# Designing a nanobody against a bacterial thioredoxin-like protein

A small alanine, set in a loop with its backbone open to hydrogen bonds, marks this site on a bacterial thioredoxin-like fold domain-containing protein. The binder is a nanobody, and each trial makes one or two substitutions in the current lead, the best design so far. All structures and binding outcomes here are computational estimates, and none has been measured.

Target sequence: MPRNPQFEGSVHAPEFPRDSVWLNTAKPISIRELEGKIVLLDFWTYCCINCLHVLPELKTLERKYREELVVLGVHSGKFTTEKETASIASAIDRYEIEHPVINDHDFQVWQSCGIRAWPSFTLNNPMGRIVGTHSGEGI

Starting nanobody: QVQLVESGGGLVQPRGSLRLSCAASGFYFYIKTLSWYRQAPGKEREMVSTINLNNDSINYSDSVKGRFTISRDNAKNTVYLHMNSLKPEDTAVYYCNARYYGDNPWGQGTQVTVSS

A model of the two together, with the target as the first chain:
């Protein structure tokens, strides 16, 4: 019998804002359509050196766990120039990011996930429930 | 994993129209490009049209420009090939193909026959 519900999650992840601008994806993505997968949200901004240090580790995880894991970048821009979609697109190209990215210029995703610092990560289980949050490098 | 299913083929008279559908199952949002190819008996498979799903950039082969139009419906995870002014030389099996990470999945194909 299960001894600990921490891997079952207590709170369903909120959906992304309806009018969000997405990059590096064929269409906007919903939390609901990701049921059955582990979902990792990577909260970053491209001027953040510690955030950039995480990208090679994410790429390794994405390739190793292609069938189980979906990584989505949540770009919560620190400075005004970082909030512009064209600037984010250039960073995606420069750092060869393969996963989808949402432009969180108004920090709606950041706030709804209780994020306080860059880099931060949230992890959802296959039922779409939040099972963890981590701040800092080292995923 | 993305799987592709074509539909909408059939027999049509010259100068007629057909709409082919390529429905994607799995994670449509991962698809970078979706392309239509065709293969007539005794010929090599050739590109017909391509759409970049990230930016809607579209290309057509010279043989179909002005007659065929590619479009998409994100609600249905589907890309269409609208074929107008059909000619007997358009007779072929039509396949859709996606670029999806390091994979290039193909559909099973749908037959289009333009009577002579």
């Amino acid at each position: 019998m299960p001894r600990n519900p921490q891997f079952e999650g207590s709170v369903h992840a909120p959906e992304f804002p309806r009018d969000s601008v997405w990059l590096n994806t064929a269409k906007p993505i919903s939390i609901r359509e990701l049921e059955g997968k582990i979902v990792l949200l990577d909260f970053w901004t491209y001027c953040c050196i510690n955030c950039l240090h995480v990208l090679p580790e994410l790429k390794t995880l994405e390739r190793k766990y292609r069938e189980e894991l979906v990584v989505l970048g949540v770009h919560s821009g620190k400075f005004t120039t970082e909030k512009e979609t064209a600037s984010i697109a250039s960073a995606i190209d420069r750092y060869e990011i393969e996963h989808p990215v949402i432009n969180d210029h108004d920090f709606q995703v950041w706030q709804s996930c209780g994020i306080r610092a860059w880099p931060s990560f949230t992890l959802n289980n296959p039922m779409g429930r939040i099972v963890g949050t981590h701040s800092g490098e080292g995923i | 994993q993305v799987q592709l299913v074509e539909s909408g083929g059939g027999l049509v008279q010259p100068r007629g129209s057909l709409r082919l559908s390529c429905a994607a199952s799995g994670f449509y949002f991962y698809i970078k490009t979706l392309s239509w190819y065709r293969q007539a008996p005794g010929k090599e498979r050739e590109m017909v049209s391509t759409i970049n799903l990230n930016n809607d950039s579209i290309n057509y082969s010279d043989s179909v420009k002005g007659r065929f139009t590619i479009s998409r419906d994100n609600a249905k995870n589907t890309v269409y090939l609208h074929m107008n002014s059909l000619k007997p030389e358009d007779t072929a099996v039509y396949y859709c193909n996606a670029r999806y990470y390091g994979d290039n999945p193909w559909g099973q194909g749908t037959q289009v026959t333009v009577s002579s």

Residues are numbered sequentially along each chain, without an antibody numbering scheme. In the starting model, the binder's CDR1 and CDR2 loops gather around that alanine, Ala26, in the target loop spanning Asn24 to Lys27. Binder Phe29 rests against target Ile29, Glu33, Leu34 and Pro100, while CDR3 reaches target Arg66 and Glu98.

## 1. What happens when binder tyrosine 30 goes to threonine and isoleucine 31 to arginine?

The pair comes out far behind in the prediction and is dropped. In CDR1, Tyr30 lies against target Pro100, while Ile31 only grazes target Ala26. The variant cannot be placed reliably on the target. Losing the ring or adding a long charged side chain could be responsible, but this trial cannot separate them.

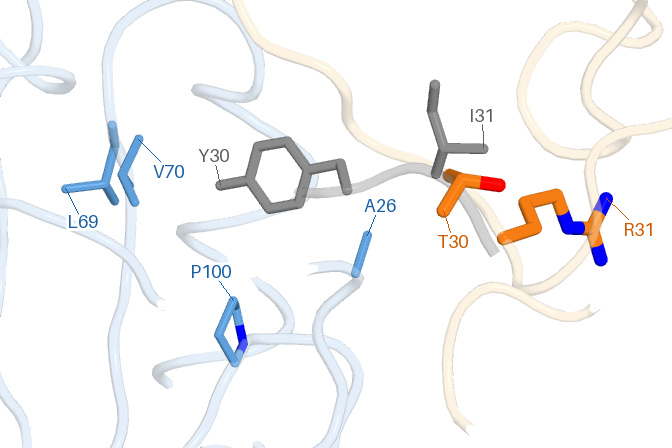
Tyrosine 30 to threonine and isoleucine 31 to arginine, overlaid on the earlier pose, with old side chains gray, new ones orange, and target Ala26, Leu69, Val70 and Pro100 blue. These views use one predicted model apiece and draw its polar contacts as dashes; the text follows the consensus of the predictions, so the two can differ.

## 2. How does tyrosine 28 to phenylalanine fare?

Predicted binding is much weaker, so the starting design stays. The CDR1 tyrosine rests on target Ala26 and Lys27, and removing just its hydroxyl leaves no dependable bound model. These contacts do not explain so large a loss.

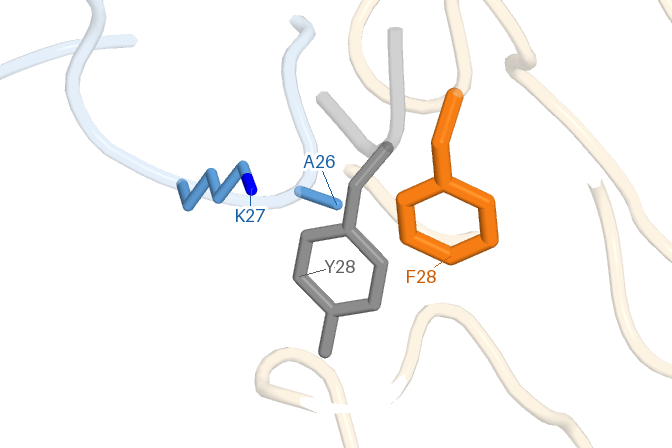
Tyrosine 28 to phenylalanine beside target Ala26 and Lys27.

## 3. What comes of leucine 53 to isoleucine with tyrosine 101 to valine?

Together they are predicted to be strongly deleterious, and neither is kept. Leu53 in CDR2 touches target Ala26, and Tyr101 in CDR3 leans on target Glu98. Both replacements branch close to the backbone and may fit poorly, but the variant's placement is uncertain and neither can be blamed alone.

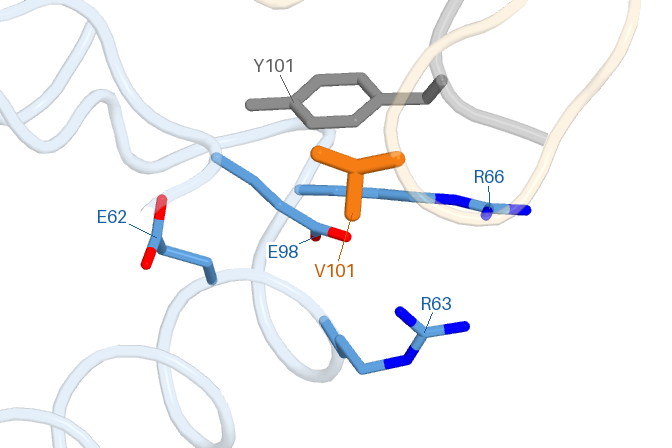
Tyrosine 101 to valine near target Glu62, Arg63, Arg66 and Glu98.

## 4. What comes of tyrosine 101 to arginine with aspartate 103 to tyrosine?

This CDR3 pair comes out ahead in the prediction and becomes the current lead. Binder position 101 exchanges its packing against target Glu98 for a hydrogen bond to the backbone of target Arg66, a helix residue. Binder Asp103 forms a salt bridge with that same arginine, whereas Tyr103 hardly reaches it. The new hydrogen bond may outweigh the lost bridge.

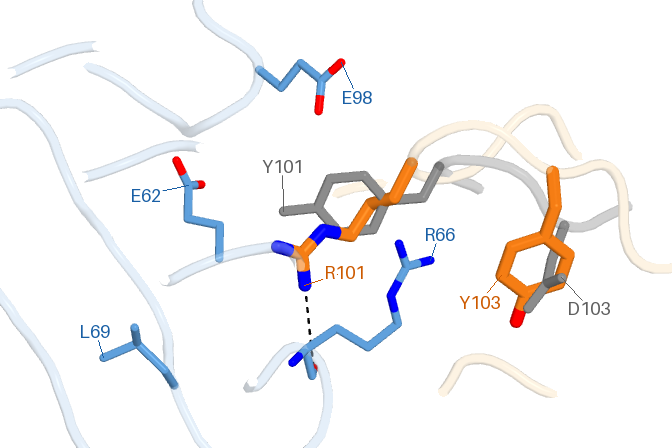
Tyrosine 101 to arginine and aspartate 103 to tyrosine, with target Glu62, Arg66, Leu69 and Glu98.

## 5. What does returning tyrosine 103 to aspartate do?

Predicted binding is stronger, and the reversal is carried forward. The salt bridge to target Arg66 returns, suggesting that a carboxylate suits this positive residue better than a ring does. Binder Asn54 also regains a hydrogen bond to the backbone of target Ala26. The current lead now differs from the start only by Arg101, so that substitution earns the credit for the net gain.

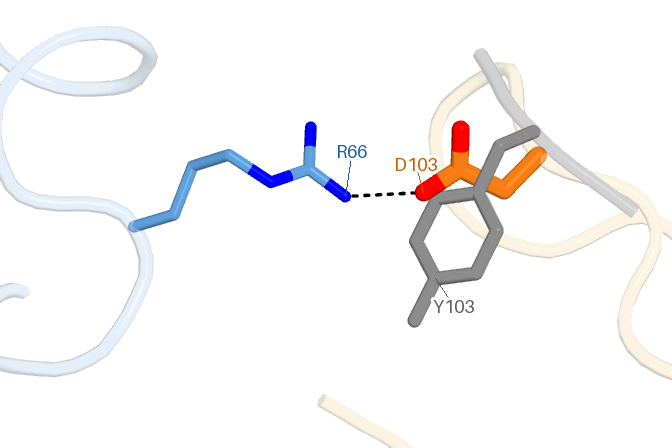
Tyrosine 103 to aspartate beside target Arg66.

## 6. How does arginine 99 to lysine compare?

It is predicted to be neutral, and the binder keeps Arg99. Neither side chain holds a lasting contact with the target from this CDR3 position, and the charge is the same, which probably accounts for the result.

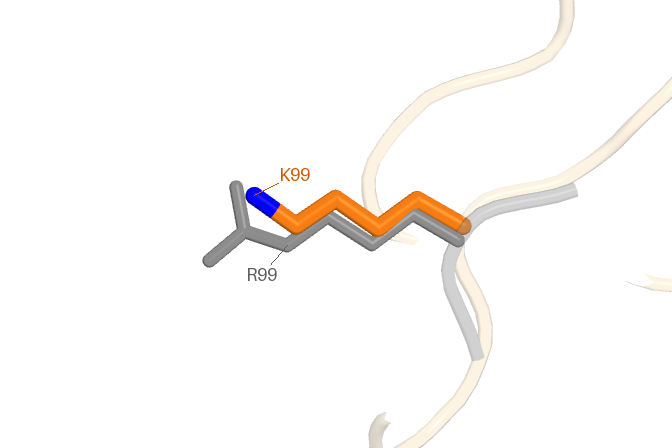
Arginine 99 to lysine, with no target residue near enough to draw.

## 7. What follows from phenylalanine 29 to serine with asparagine 54 to glutamine?

The variant falls far behind in the prediction and is set aside. Binder Ser29 preserves the backbone hydrogen bonds to target Thr25 and Ala26 and still touches Ile29, but loses the ring's contacts with target Glu33, Leu34, Val70 and Pro100.

In CDR2, Gln54 stays against target Asn24 and Thr25, its hydrogen bond moving from the backbone of Ala26 to that of Asn24. Binder Lys32 loses its own bond to Asn24. Uncovering a largely hydrophobic patch is a plausible cause, though neither substitution is isolated here.

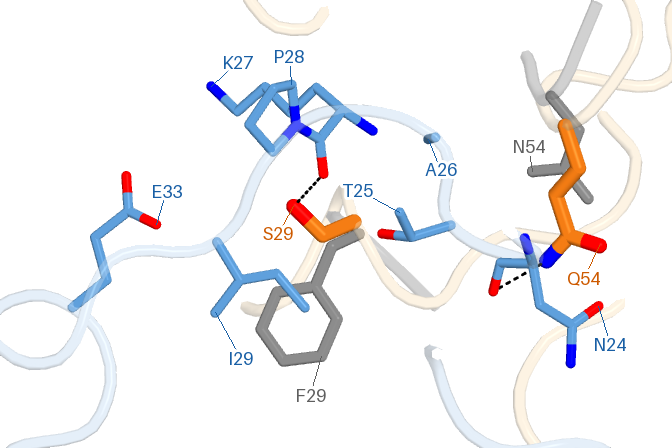
Phenylalanine 29 to serine and asparagine 54 to glutamine, with target Asn24 through Ile29 and Glu33.

## 8. What is the effect of asparagine 104 to serine?

Predicted binding is essentially unchanged, so the current lead stands. Neither small polar residue engages the target steadily from this part of CDR3, leaving little apparent to gain or lose.

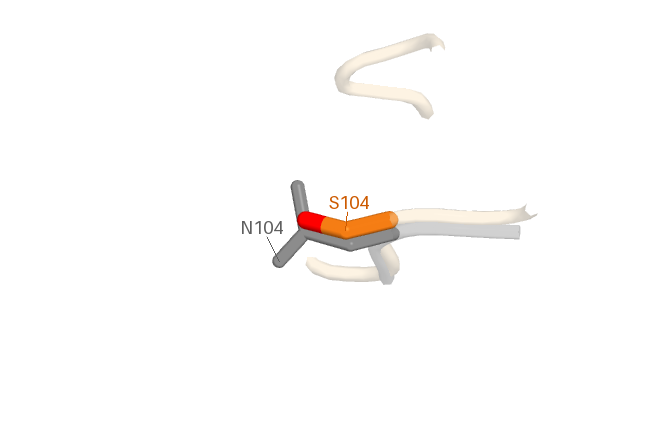
Asparagine 104 to serine, with no target residue within drawing distance.

## 9. How does arginine 101 to histidine fare?

It is predicted to be highly deleterious and is not kept. Binder Arg101 hydrogen-bonds with target Arg66 through both backbone and side chain, despite their like charges. The histidine variant has no trustworthy bound arrangement. Its shorter, stiffer side chain may be unable to reach the target backbone as arginine does.

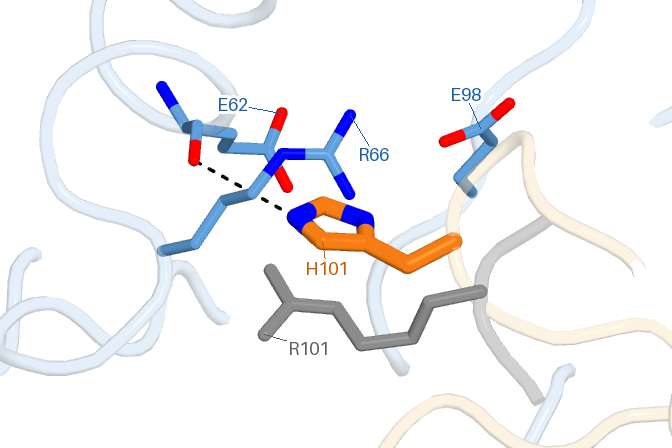
Arginine 101 to histidine near target Glu62, Arg66 and Glu98.

## 10. What does asparagine 54 to glycine do?

Predicted binding is weaker, and the current lead is unchanged. Binder Asn54 lies along target Asn24 and Thr25 and bonds to the backbone of Ala26, while glycine merely brushes Thr25. A backbone hydrogen bond gained between binder Asn74 and target Lys27 apparently fails to make up for the missing side chain.

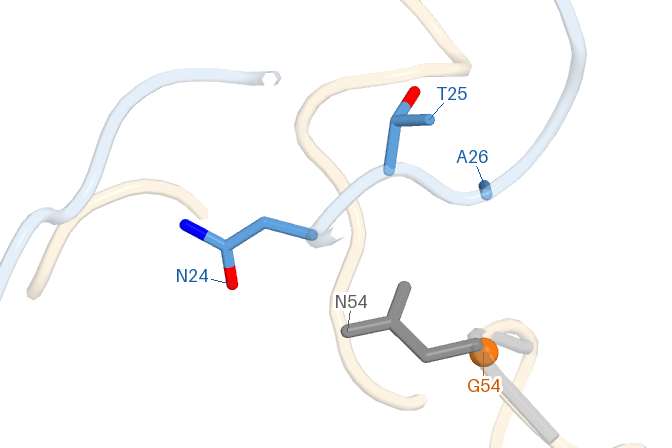
Asparagine 54 to glycine beside target Asn24, Thr25 and Ala26.

## 11. Where does leucine 53 to serine land?

It lands far behind in the prediction and is discarded. Binder Leu53 offers a nonpolar surface to target Ala26, and with serine the complex cannot be modelled with confidence. A small polar side chain is probably a poor partner for alanine's methyl group.

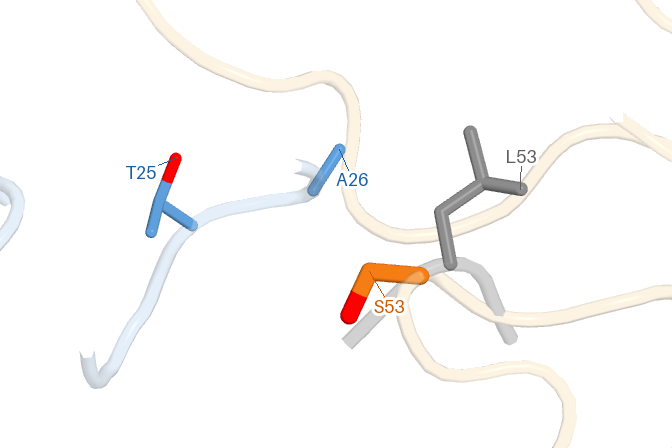
Leucine 53 to serine, overlaid on the earlier pose, with target Thr25 and Ala26.

## 12. What about tyrosine 28 to phenylalanine together with leucine 53 to phenylalanine?

The combination is predicted to be neutral and is not adopted. Binder Phe28 keeps the contacts with target Ala26 and Lys27. Binder Phe53 covers target Thr25 as well as Ala26 and adds a hydrogen bond between its backbone and that of Asn24.

CDR1 contacts also shift: Ile31 takes over from Phe29 in bonding to the backbone of target Ala26, and binder Phe27 leaves target Leu34 and Val70. Since Phe28 alone fares badly in trial 2, Phe53 may compensate, although the current lead also differs by carrying Arg101.

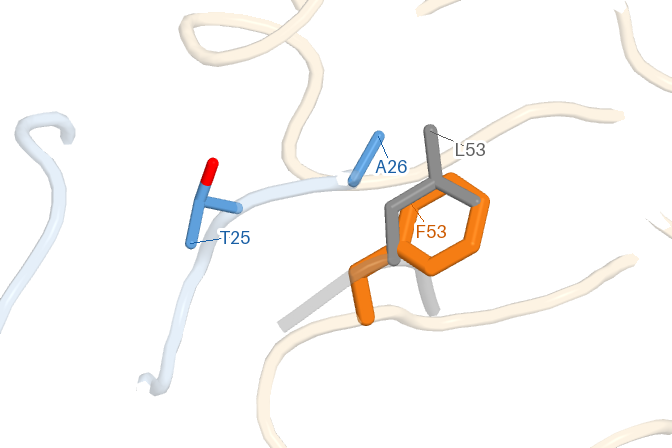
Leucine 53 to phenylalanine, with the old binder overlaid on the new pose, beside target Thr25 and Ala26.

## 13. How does phenylalanine 29 to leucine compare?

Predicted binding is much weaker, so the binder retains Phe29. Leucine keeps the backbone hydrogen bonds and touches target Lys27, Ile29 and Glu33, but no longer reaches Leu34, Val70 or Pro100. Binder Asn54 also loses its bond to target Ala26. Hydrophobicity alone seems insufficient here, since spanning the patch appears to take the length and breadth of a ring.

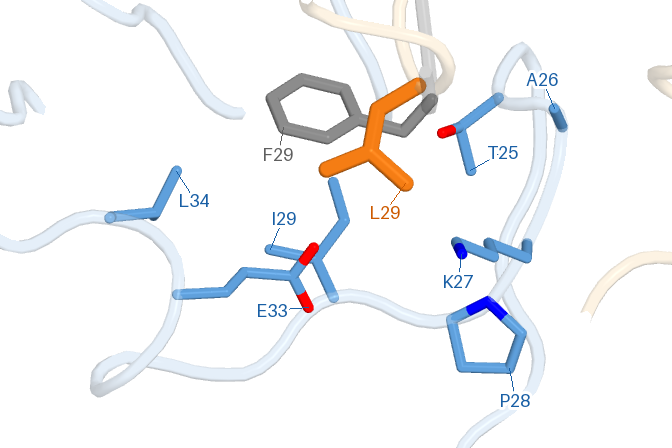
Phenylalanine 29 to leucine, with target Thr25 through Ile29, Glu33 and Leu34.

## 14. What is the effect of tyrosine 28 to glutamate?

The substitution is predicted to be strongly deleterious and is dropped. Glutamate might be expected to pair with target Lys27, yet it makes no stable contact, and the ring's packing against Ala26 and Lys27 disappears. Binder Phe27, Lys32 and Asn54 lose contacts too, suggesting that an aromatic residue here helps seat the surrounding loops.

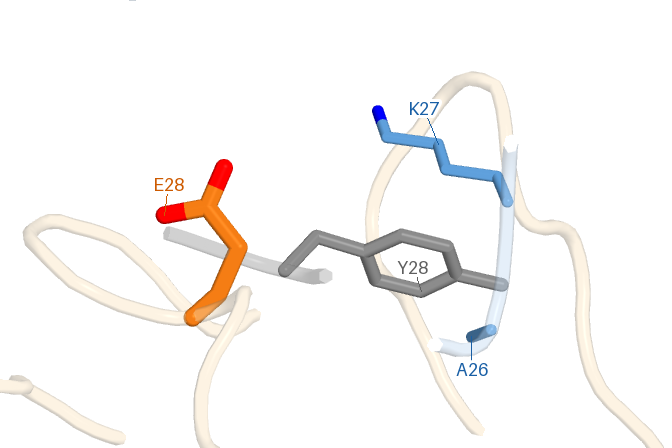
Tyrosine 28 to glutamate near target Ala26 and Lys27.

## 15. What follows from lysine 32 to leucine?

It comes out behind in the prediction, and Lys32 remains in CDR1. Leucine can rest against target Asn24 but cannot supply lysine's hydrogen bond to it. Binder Asn54 meanwhile leaves target Thr25 and moves its hydrogen bond from the backbone of Ala26 to that of Asn24. Either the lost polar contact or this rearrangement could explain the decline.

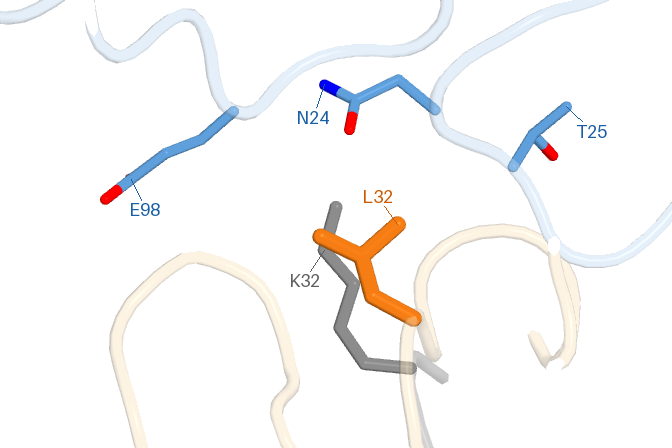
Lysine 32 to leucine with target Asn24, Thr25 and Glu98.

## 16. What happens with isoleucine 31 to phenylalanine and tyrosine 100 to lysine?

Predicted binding is far weaker, and both are left out. Ile31 in CDR1 only skims target Ala26, as Tyr100 in CDR3 does target Arg66, yet the variant finds no convincing position on the target. Such faint contacts do not explain the result, though either residue might support the shape of its loop.

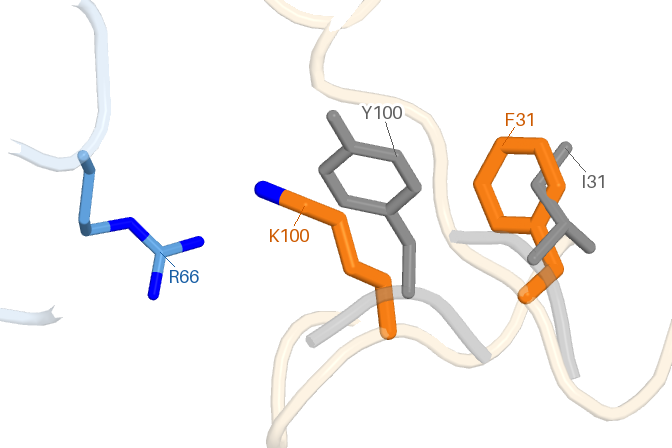
Isoleucine 31 to phenylalanine and tyrosine 100 to lysine, overlaid on the earlier pose, with target Arg66.

## 17. Where does asparagine 54 to tyrosine land?

It is predicted to be beneficial and joins the current lead. Binder Tyr54 lies across target Asn24, Thr25 and Ala26, replacing asparagine's hydrogen bond to Ala26 with packing. The broad ring seems to more than repay that bond, even though binder Phe27 leaves target Val70 and binder Lys32 no longer bonds to target Asn24.

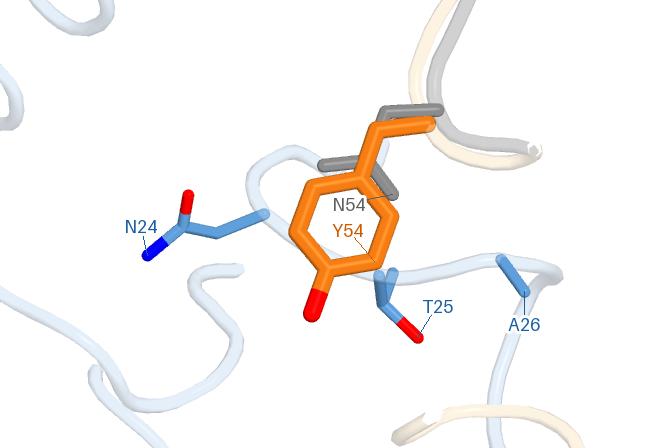
Asparagine 54 to tyrosine beside target Asn24, Thr25 and Ala26.

## 18. What does tyrosine 54 to isoleucine do?

The variant comes out behind in the prediction, so the binder keeps Tyr54. Isoleucine still meets target Asn24 and Thr25 but misses Ala26. Glycine also misses it, which suggests that this position benefits from reaching along the whole stretch.

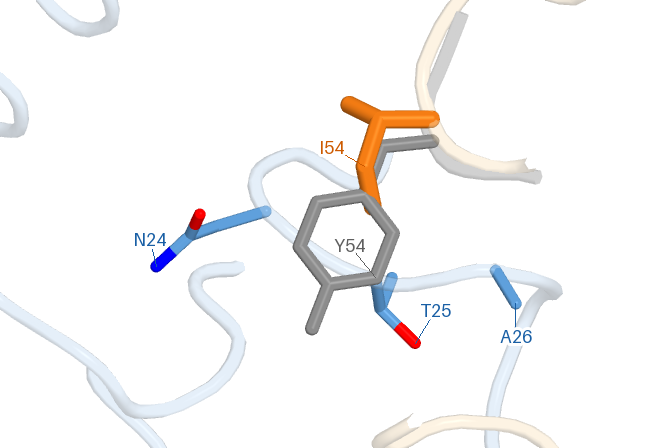
Tyrosine 54 to isoleucine beside target Asn24, Thr25 and Ala26.

## Which design comes out best?

The design from trial 17 is best overall, carrying asparagine 54 to tyrosine and tyrosine 101 to arginine. It comes out far ahead of the start in the prediction, and its interface is modelled with confidence.

Final nanobody: QVQLVESGGGLVQPRGSLRLSCAASGFYFYIKTLSWYRQAPGKEREMVSTINLYNDSINYSDSVKGRFTISRDNAKNTVYLHMNSLKPEDTAVYYCNARYRGDNPWGQGTQVTVSS

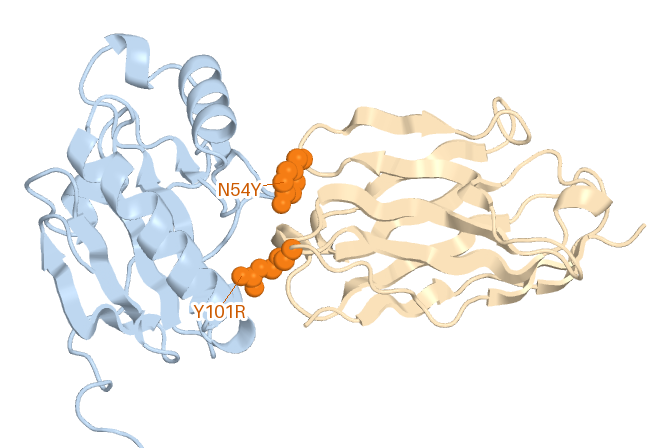
The whole final complex, with the target pale blue, the binder pale orange, and side chains that differ from the start as orange spheres.

## What does this target want from a binder?

The predictions favor broad aromatic and nonpolar side chains around the target's Ala26 loop. Binder Phe29 bonds to that loop through its backbone while its ring spans target Ile29, Glu33, Leu34 and Pro100, flanked by binder Phe27 and Tyr30. Also favored in the binder are an aromatic at 28, most safely tyrosine, a sizeable hydrophobic residue such as leucine at 53, and tyrosine at 54. Framework Arg72 and Asn77 add hydrogen bonds to target Ala26 and Lys27, though no trial tests them.

At target Arg66, the predictions favor polar partners: arginine at binder position 101 to reach the backbone, and aspartate at 103 to pair with the charge.

They disfavor smaller side chains at binder position 29, glutamate at 28, leucine at 32, serine at 53, glycine or isoleucine at 54, and histidine at 101. Paired substitutions involving binder positions 30, 31 and 100 also fare poorly, while conservative ones at 99 and 104 leave predicted binding about the same.